Editing a nanobody against a plant ubiquitin-like domain

The target was a ubiquitin-like domain-containing protein from Nepetoideae, a subfamily of the mints, and the sequence may cover just one domain. Its site comprised neighboring strands, nearby loops and one face of a helix.

Target sequence: MASESPADATDDRIRVMMESPTADYYIVLKETSKVEVLMESVRKRWGPEYFTLHHGSQLMESHKKLTAYNVRDGSVIKVSYFAEFP

Starting nanobody: EVQLVESGGGLVRAGGSLRLSCAASLRTSVVILNAMGWFRQDPGKEREFVAAIKLFSGSTSYPDSVKGRFTISKDNARNAVYLQMNNLKPEDTAVYYCAVDTNGGDDGYDFDYWGQGTQVTVSS

The two are predicted to dock like this:
Amino acid sequence: MASESPADATDDRIRVMMESPTADYYIVLKETSKVEVLMESVRKRWGPEYFTLHHGSQLMESHKKLTAYNVRDGSVIKVSYFAEFP
Amino acid sequence: EVQLVESGGGLVRAGGSLRLSCAASLRTSVVILNAMGWFRQDPGKEREFVAAIKLFSGSTSYPDSVKGRFTISKDNARNAVYLQMNNLKPEDTAVYYCAVDTNGGDDGYDFDYWGQGTQVTVSS
Repeated sequence: MASESPADATDDRIRVMMESPTADYYIVLKETSKVEVLMESVRKRWGPEYFTLHHGSQLMESHKKLTAYNVRDGSVIKVSYFAEFP
Repeated sequence: EVQLVESGGGLVRAGGSLRLSCAASLRTSVVILNAMGWFRQDPGKEREFVAAIKLFSGSTSYPDSVKGRFTISKDNARNAVYLQMNNLKPEDTAVYYCAVDTNGGDDGYDFDYWGQGTQVTVSS
């Protein structure tokens, strides 16, 4: 037995699930991180196109912390693109 | 960056079973995790894909050589994956490597961190 679980269990980072119509991944970060960190991960994958992030019905603003939107371990963030500009 | 540690390898007779484990230690403050998987390699040969699992969806992939005998599973809370290997054959003898994709593949895998490997030996 001799489990080392306490050291693993003390990691205060959360796993946030990034979900779009075409792809998904999750990102591990502190809940005190700003939404911009999530936005940068999306831009790294898909470039600078317009998109929004939602947690449930809440539209997320880049300068605010994840905690402002009650984001917890296992939260799902919806990525929506406005790629259909004429 | 990510450090991967495999365990569970060993010597087993043909027809036997082993369960491999791989735990990821997340070393940087922000880490993207798309998928984890298992590869195997004999000395002097190319690394062979064995199994993969997408960490969000749970979708799994296997080559025909192990399909039906090997099962990959995940424990996202521990950033770990497991490989259950049943009905082992001498040709399954290899060093088995755990791998993680931190690049966020959109329709495939891009494994960029690897464990040191664990030896599996299947005697006839």

Numbering runs sequentially along each chain, without an antibody scheme. All structures and changes in binding described here were predicted, and none was measured. Every edit was made in the binder, mostly in its loops CDR1, CDR2 and CDR3, and each candidate was built from and compared with the best design so far.

The first candidate combined L55I and F56G in CDR2. Leu55 had rested on the target's Tyr26, and Phe56 against its Met17 and Asp24. The result was a predicted loss, with no dependable binding pose. Glycine plausibly left the ring's space empty, although isoleucine's different branching may also have mattered.

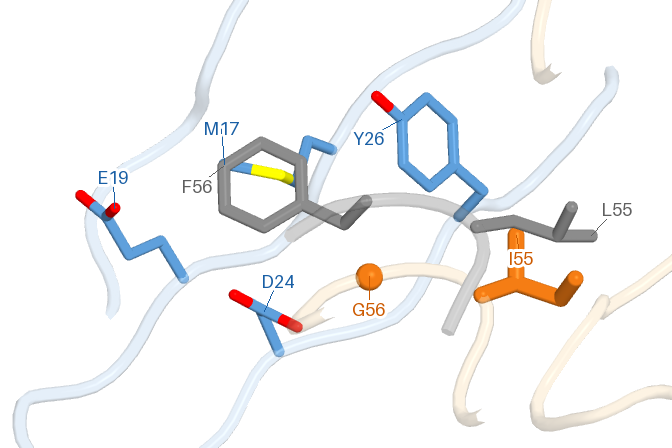
F56G and L55I near the target's Met17, Asp24 and Tyr26, with old side chains gray, new ones orange and target residues blue. In every panel, a dashed line is a polar contact in that particular model; the discussion ignores those that don't recur across predictions.

Next came I32H, L55F and N103E. Ile32 in CDR1 had touched the target's Tyr25 and Ile27, Leu55 its Tyr26, and Asn103 in CDR3 had grazed its Arg45. This candidate scored far below the start and could not be placed reliably. Polar histidine may have suited the hydrophobic patch poorly, but the edits were not separated.

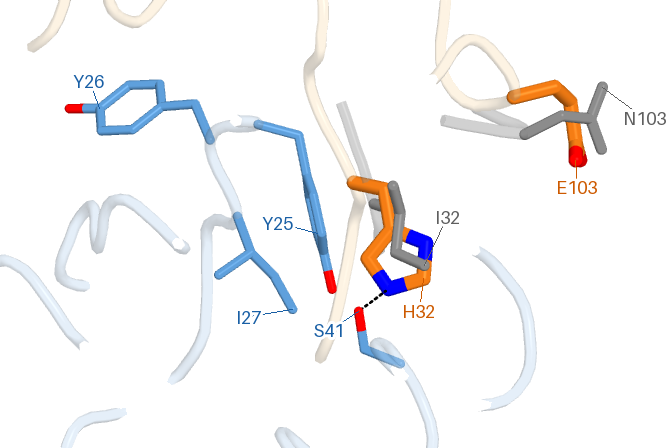
I32H and N103E with the target's Tyr25, Tyr26, Ile27 and Ser41.

I32M, L33F and F56L exchanged one hydrophobic side chain for another at each position. Ile32 had met the target's Tyr25 and Ile27, Leu33 its Tyr26 and Val28, and Phe56 its Met17 and Asp24. A predicted loss followed. Those contacts survived, while Met32 also reached the target's Ser41 and Lys44, and Leu56 its Tyr25, so the contacts did not explain the loss.

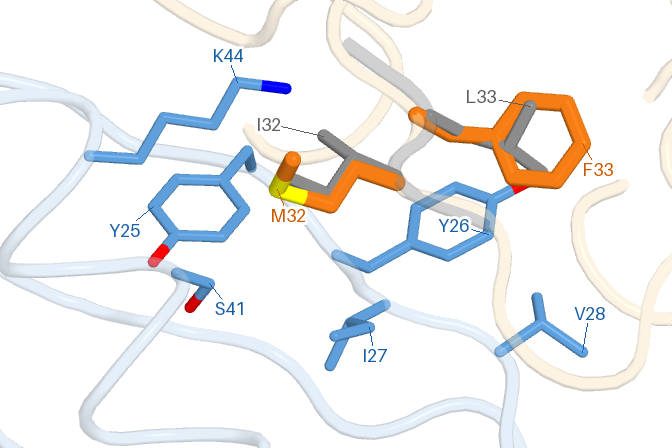
I32M and L33F with the target's Tyr25, Tyr26, Ile27, Val28, Ser41 and Lys44.

N34S altered a CDR1 residue that brushed the target's Asp24 and Tyr25, and G105H a CDR3 glycine whose backbone hydrogen-bonded to its Arg45. The pair scored above the start and became the best design so far. Ser34 remained marginal and His105 lost the bond, but the binder's Ile32 now met the target's Arg45, and Asp106 its Thr22. The gain perhaps came from the loops resettling.

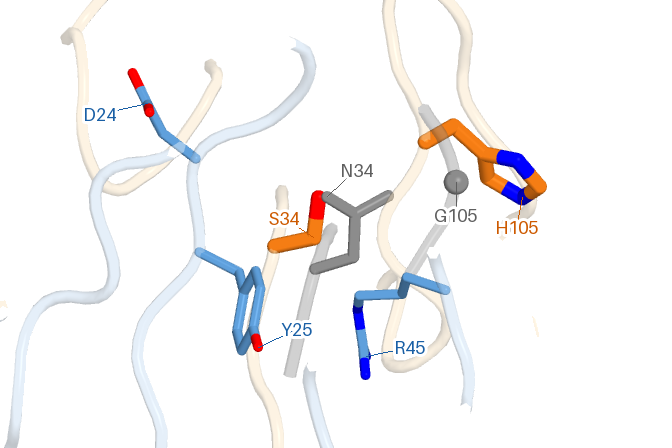
N34S and G105H with the target's Asp24, Tyr25 and Arg45.

S29F, V31I and N103F followed. Ser29 had skimmed the target's Arg13, Val28 and Leu29, Val31 had paired backbones with its Val28, and Asn103's backbone now bonded to its Arg45. The outcome was a predicted loss. Both bonds persisted, Phe29 reached the target's Lys30 and Ile31 leaned on its Val28, but the binder's Val30 left the target's Ile27. Extra bulk may have shifted CDR1.

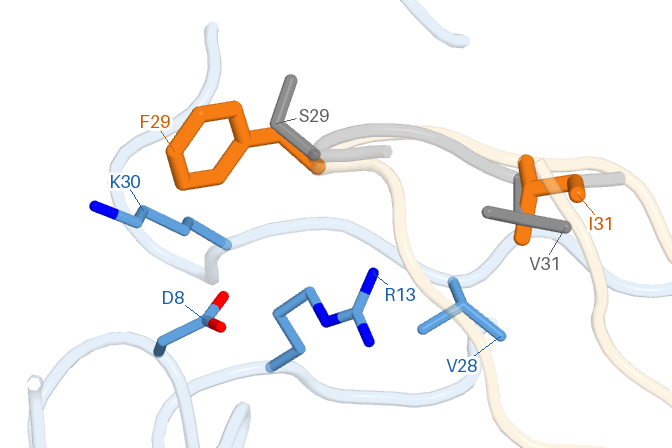
V31I and S29F with the target's Arg13, Val28 and Lys30.

Another candidate carried L26M, V31W and D106I. Leu26 had touched the target's Val28 and bonded through its backbone to the target's Arg13. Val31 had paired with the target's Val28, and Asp106 had met its Thr22. It scored below the best design so far. The backbone bonds and Thr22 contact held, but Trp31 now lay on Val28 and Met26 did not, perhaps a poor exchange.

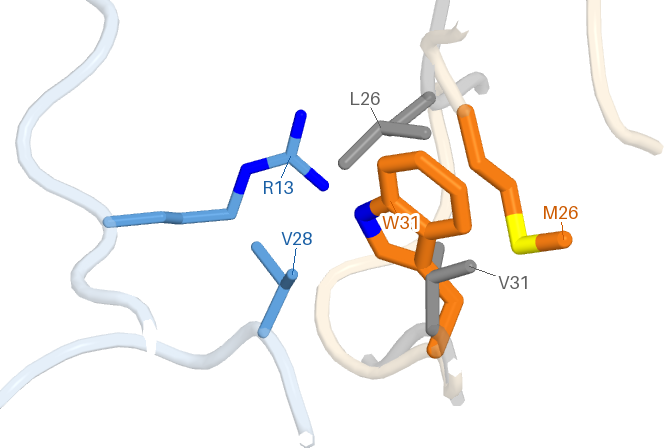
V31W and L26M with the target's Arg13 and Val28.

V30A, made alone, trimmed a CDR1 side chain lying against the target's Ile27 and Val37. The predicted loss was large, and no convincing pose remained. Alanine is only two methyl groups smaller, so valine probably filled an important hydrophobic recess between strand and helix.

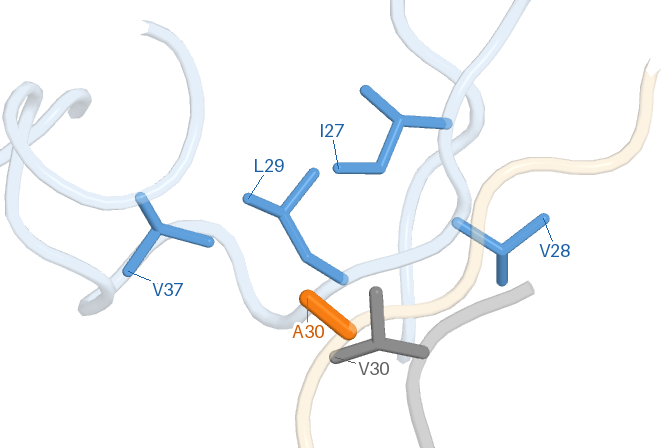
V30A with the target's Ile27, Val28, Leu29 and Val37.

T28A and S29N changed adjacent CDR1 residues. Thr28's backbone had bonded to the target's Arg13, which Ser29 only skimmed. Predicted binding was essentially unchanged, and the edits were not kept. Ala28 retained the bond and Asn29 stayed peripheral, as might be expected where the main chain does the work.

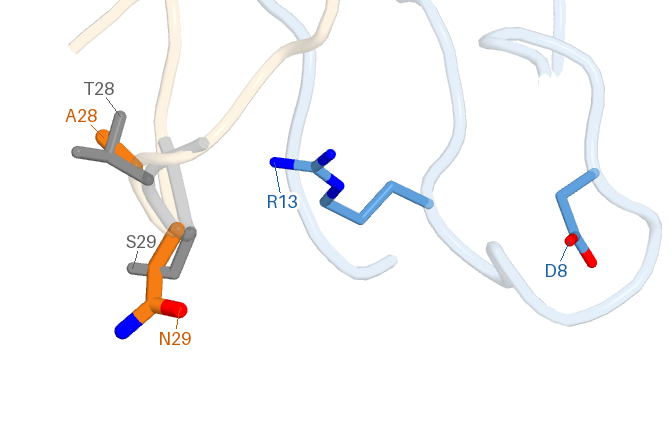
S29N and T28A with the target's Asp8 and Arg13.

L26A shortened the leucine that touched the target's Val28 and made a backbone bond to its Arg13. The candidate scored far below the best design so far and had no trustworthy pose. Alanine offers the same backbone, so the leucine side chain probably mattered, by covering Val28 or bracing CDR1.

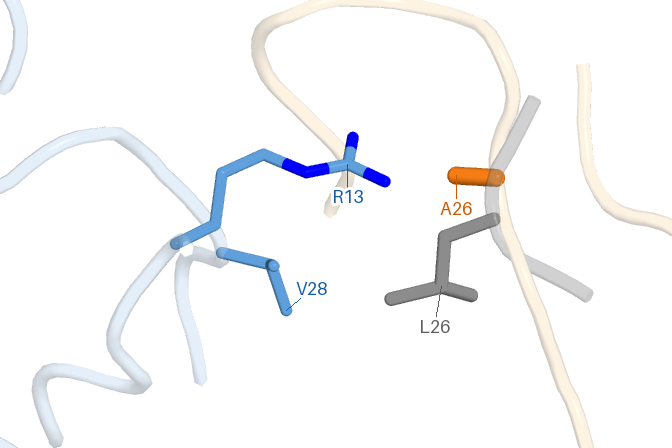
L26A with the target's Arg13 and Val28.

F56R replaced the CDR2 ring that now lay against the target's Met17, Glu19 and Asp24. It brought a predicted gain and was carried forward. Arg56 touched the target's Met17 and Tyr25 and formed a salt bridge with its Asp24, which also gained contacts from the binder's Ser34, Lys54 and Ser57. Arginine likely suited this mixed surface by pairing a greasy stem with a positive tip.

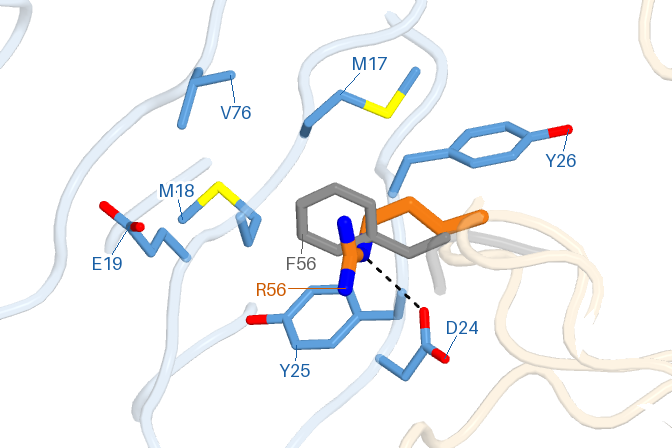
F56R with the target's Met17, Glu19, Asp24 and Tyr25.

I32W, L33I and D107Y came next. Ile32 now touched the target's Tyr25 and Ser41, Leu33 rested on its Tyr26 and paired backbones with it, and Asp107 had no consistent partner. This produced a large predicted loss and no reliable pose. Tryptophan may have crowded the space beside the helix, though it was not tested alone.

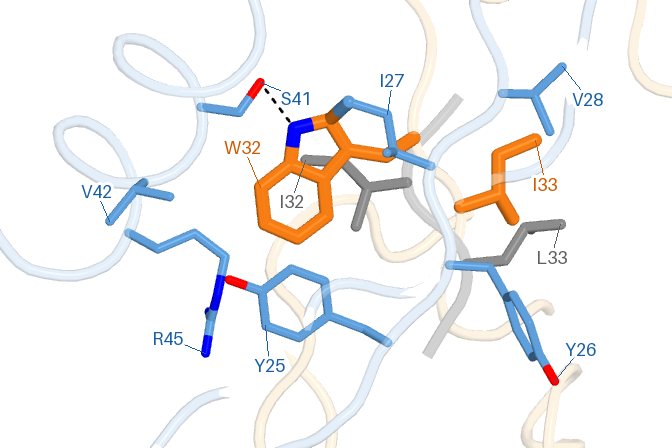
I32W and L33I with the target's Tyr25, Tyr26, Ile27 and Ser41.

I32D and R56K changed the isoleucine beside the target's Tyr25 and Ser41, and the arginine bridging to its Asp24. The pair scored far below the best design so far, with its placement uncertain. Lysine preserved the positive charge, so burying an aspartate was the likelier cost, although lysine cannot reproduce all of arginine's hydrogen bonds.

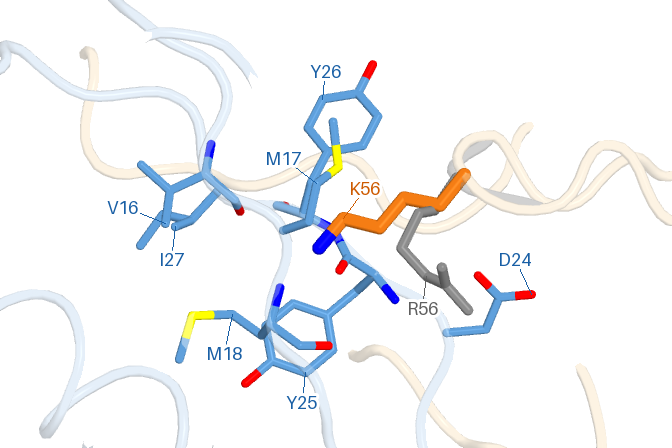
R56K, laid onto the earlier design's pose, with the target's Met17, Asp24 and Tyr25.

N103Q lengthened a CDR3 residue that by now only grazed the target's Arg45. It scored about level with the best design so far and was set aside. Gln103 made a backbone bond to Arg45, and the binder's framework residue Asn76 met the target's Arg15, but these additions apparently counted for little.

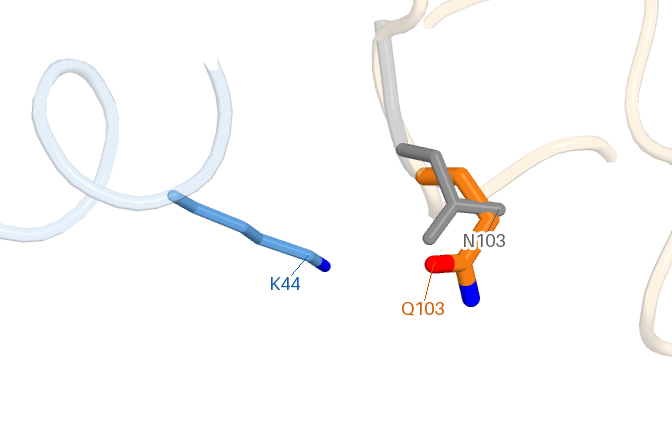
N103Q with the target's Lys44.

T28V, V30S and R56F were applied together. Thr28's backbone had bonded to the target's Arg13, Val30 had touched its Val37, and Arg56 had bridged to its Asp24. A large predicted loss resulted, without a credible pose. Phenylalanine could not form the salt bridge, and small, polar serine probably left the same recess unfilled as alanine had.

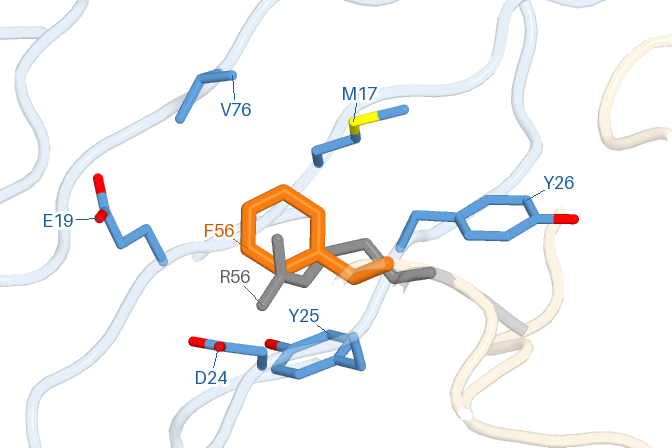
R56F with the target's Met17, Glu19, Asp24 and Tyr25.

R56Y, G104M and H105E spanned CDR2 and CDR3. Arg56 had bridged to the target's Asp24, Gly104's backbone had bonded to its Arg45, and His105 had brushed that arginine. The candidate scored below the best design so far. Tyr56 hydrogen-bonded to the target's Glu19 and Met104 reached its Tyr25, Lys44 and Arg45. However, Asp24 lost the salt bridge and its contacts with the binder's Ser34, Lys54 and Ser57, which probably outweighed the additions.

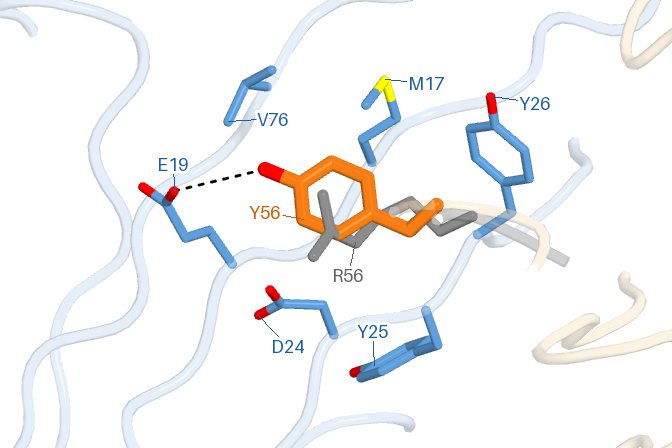
R56Y with the target's Met17, Glu19, Asp24 and Tyr25.

L33P and L55V altered the leucines resting on the target's Tyr26, of which Leu33 also paired with its backbone. The predicted loss was large and the pose unresolved. Proline lacks a backbone NH and bends strands, so it likely disrupted the pairing, while the shorter valine may have covered less of the ring.

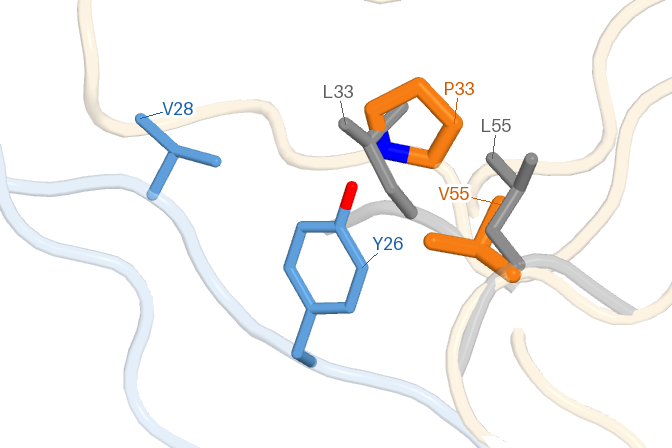
L33P and L55V, laid onto the earlier design's pose, with the target's Tyr26 and Val28.

R56D reversed the charge of the residue that touched the target's Met17 and Tyr25 and bridged to its Asp24. By itself it scored far below the best design so far and yielded no dependable pose. A short acid would probably repel Asp24 while also giving up arginine's hydrophobic reach.

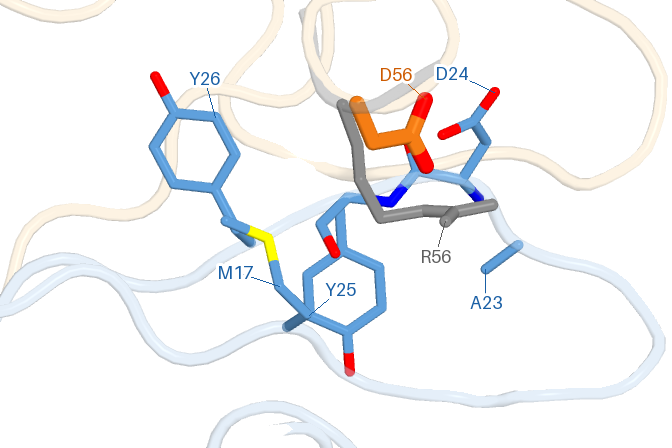
R56D, laid onto the earlier design's pose, with the target's Met17, Asp24 and Tyr25.

Then came S29E, G104W and H105G. Ser29 had skimmed the target's Arg13, Gly104's backbone had bonded to its Arg45, and His105 had lightly touched Arg45. The edits gave a predicted gain and were all kept. Trp104 lay against the target's Tyr25, Lys44, Arg45 and Trp46, and hydrogen-bonded to the backbones of its Ser41 and Asp24. Glu29's backbone bonded to the target's Arg13, and the binder's Asp106 bridged to its Arg45, although Ile32 left Ser41. The large ring plausibly filled space beside the helix, with flexible Gly105 accommodating it, but no edit was isolated.

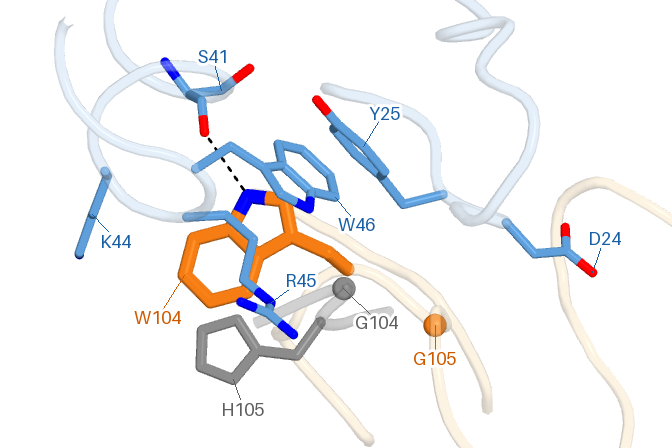
G104W and H105G with the target's Asp24, Tyr25, Ser41, Lys44, Arg45 and Trp46.

L33N, L55F and G105A changed the leucines on the target's Tyr26 and a glycine brushing its Thr22, Ala23 and Asp24. The candidate scored far below the best design so far and could not be positioned with confidence. Polar asparagine may have weakened the hydrophobic cover of Tyr26, though phenylalanine's bulk or a stiffer CDR3 could have contributed.

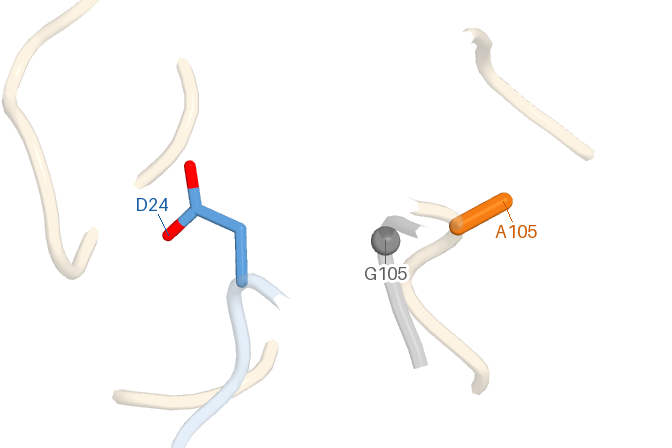
G105A, laid onto the earlier design's pose, with the target's Asp24.

The best design overall carried S29E, N34S, F56R and G104W, with position 105 restored to glycine. It scored far above the start in predicted binding, and its modelled interface was confident.

Final nanobody: EVQLVESGGGLVRAGGSLRLSCAASLRTEVVILSAMGWFRQDPGKEREFVAAIKLRSGSTSYPDSVKGRFTISKDNARNAVYLQMNNLKPEDTAVYYCAVDTNWGDDGYDFDYWGQGTQVTVSS

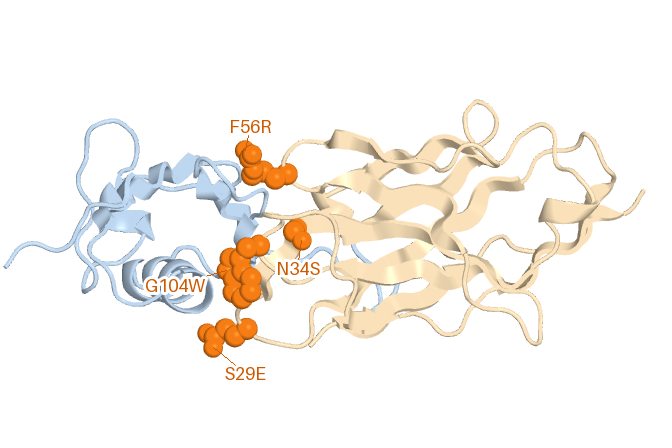
The final complex, with the target pale blue, the binder pale orange and side chains that differ from the start as orange spheres.

The predictions favored a binder whose CDR1 paired with the target's strand through the backbones of Val31 and Leu33, supported by aliphatic side chains. The binder's Leu26 met the target's Val28, Val30 its Val37, Ile32 its Tyr25, and Leu33 and Leu55 its Tyr26. Evidence was clearest for Leu26 and Val30, since the others changed only in combinations. Binder positions 28, 29 and 103 tolerated modest edits.

Beyond that strand, the predictions favored arginine at binder position 56, facing the target's Asp24. They also favored, as part of a combined change, tryptophan at 104 against the target's helix, with Gly105 beside it and Asp106 paired with the target's Arg45. They argued against shrinking Leu26 or Val30 and against an acid at 56, and less directly against polar residues at 32 or 33, tryptophan at 32 and proline within the paired strand.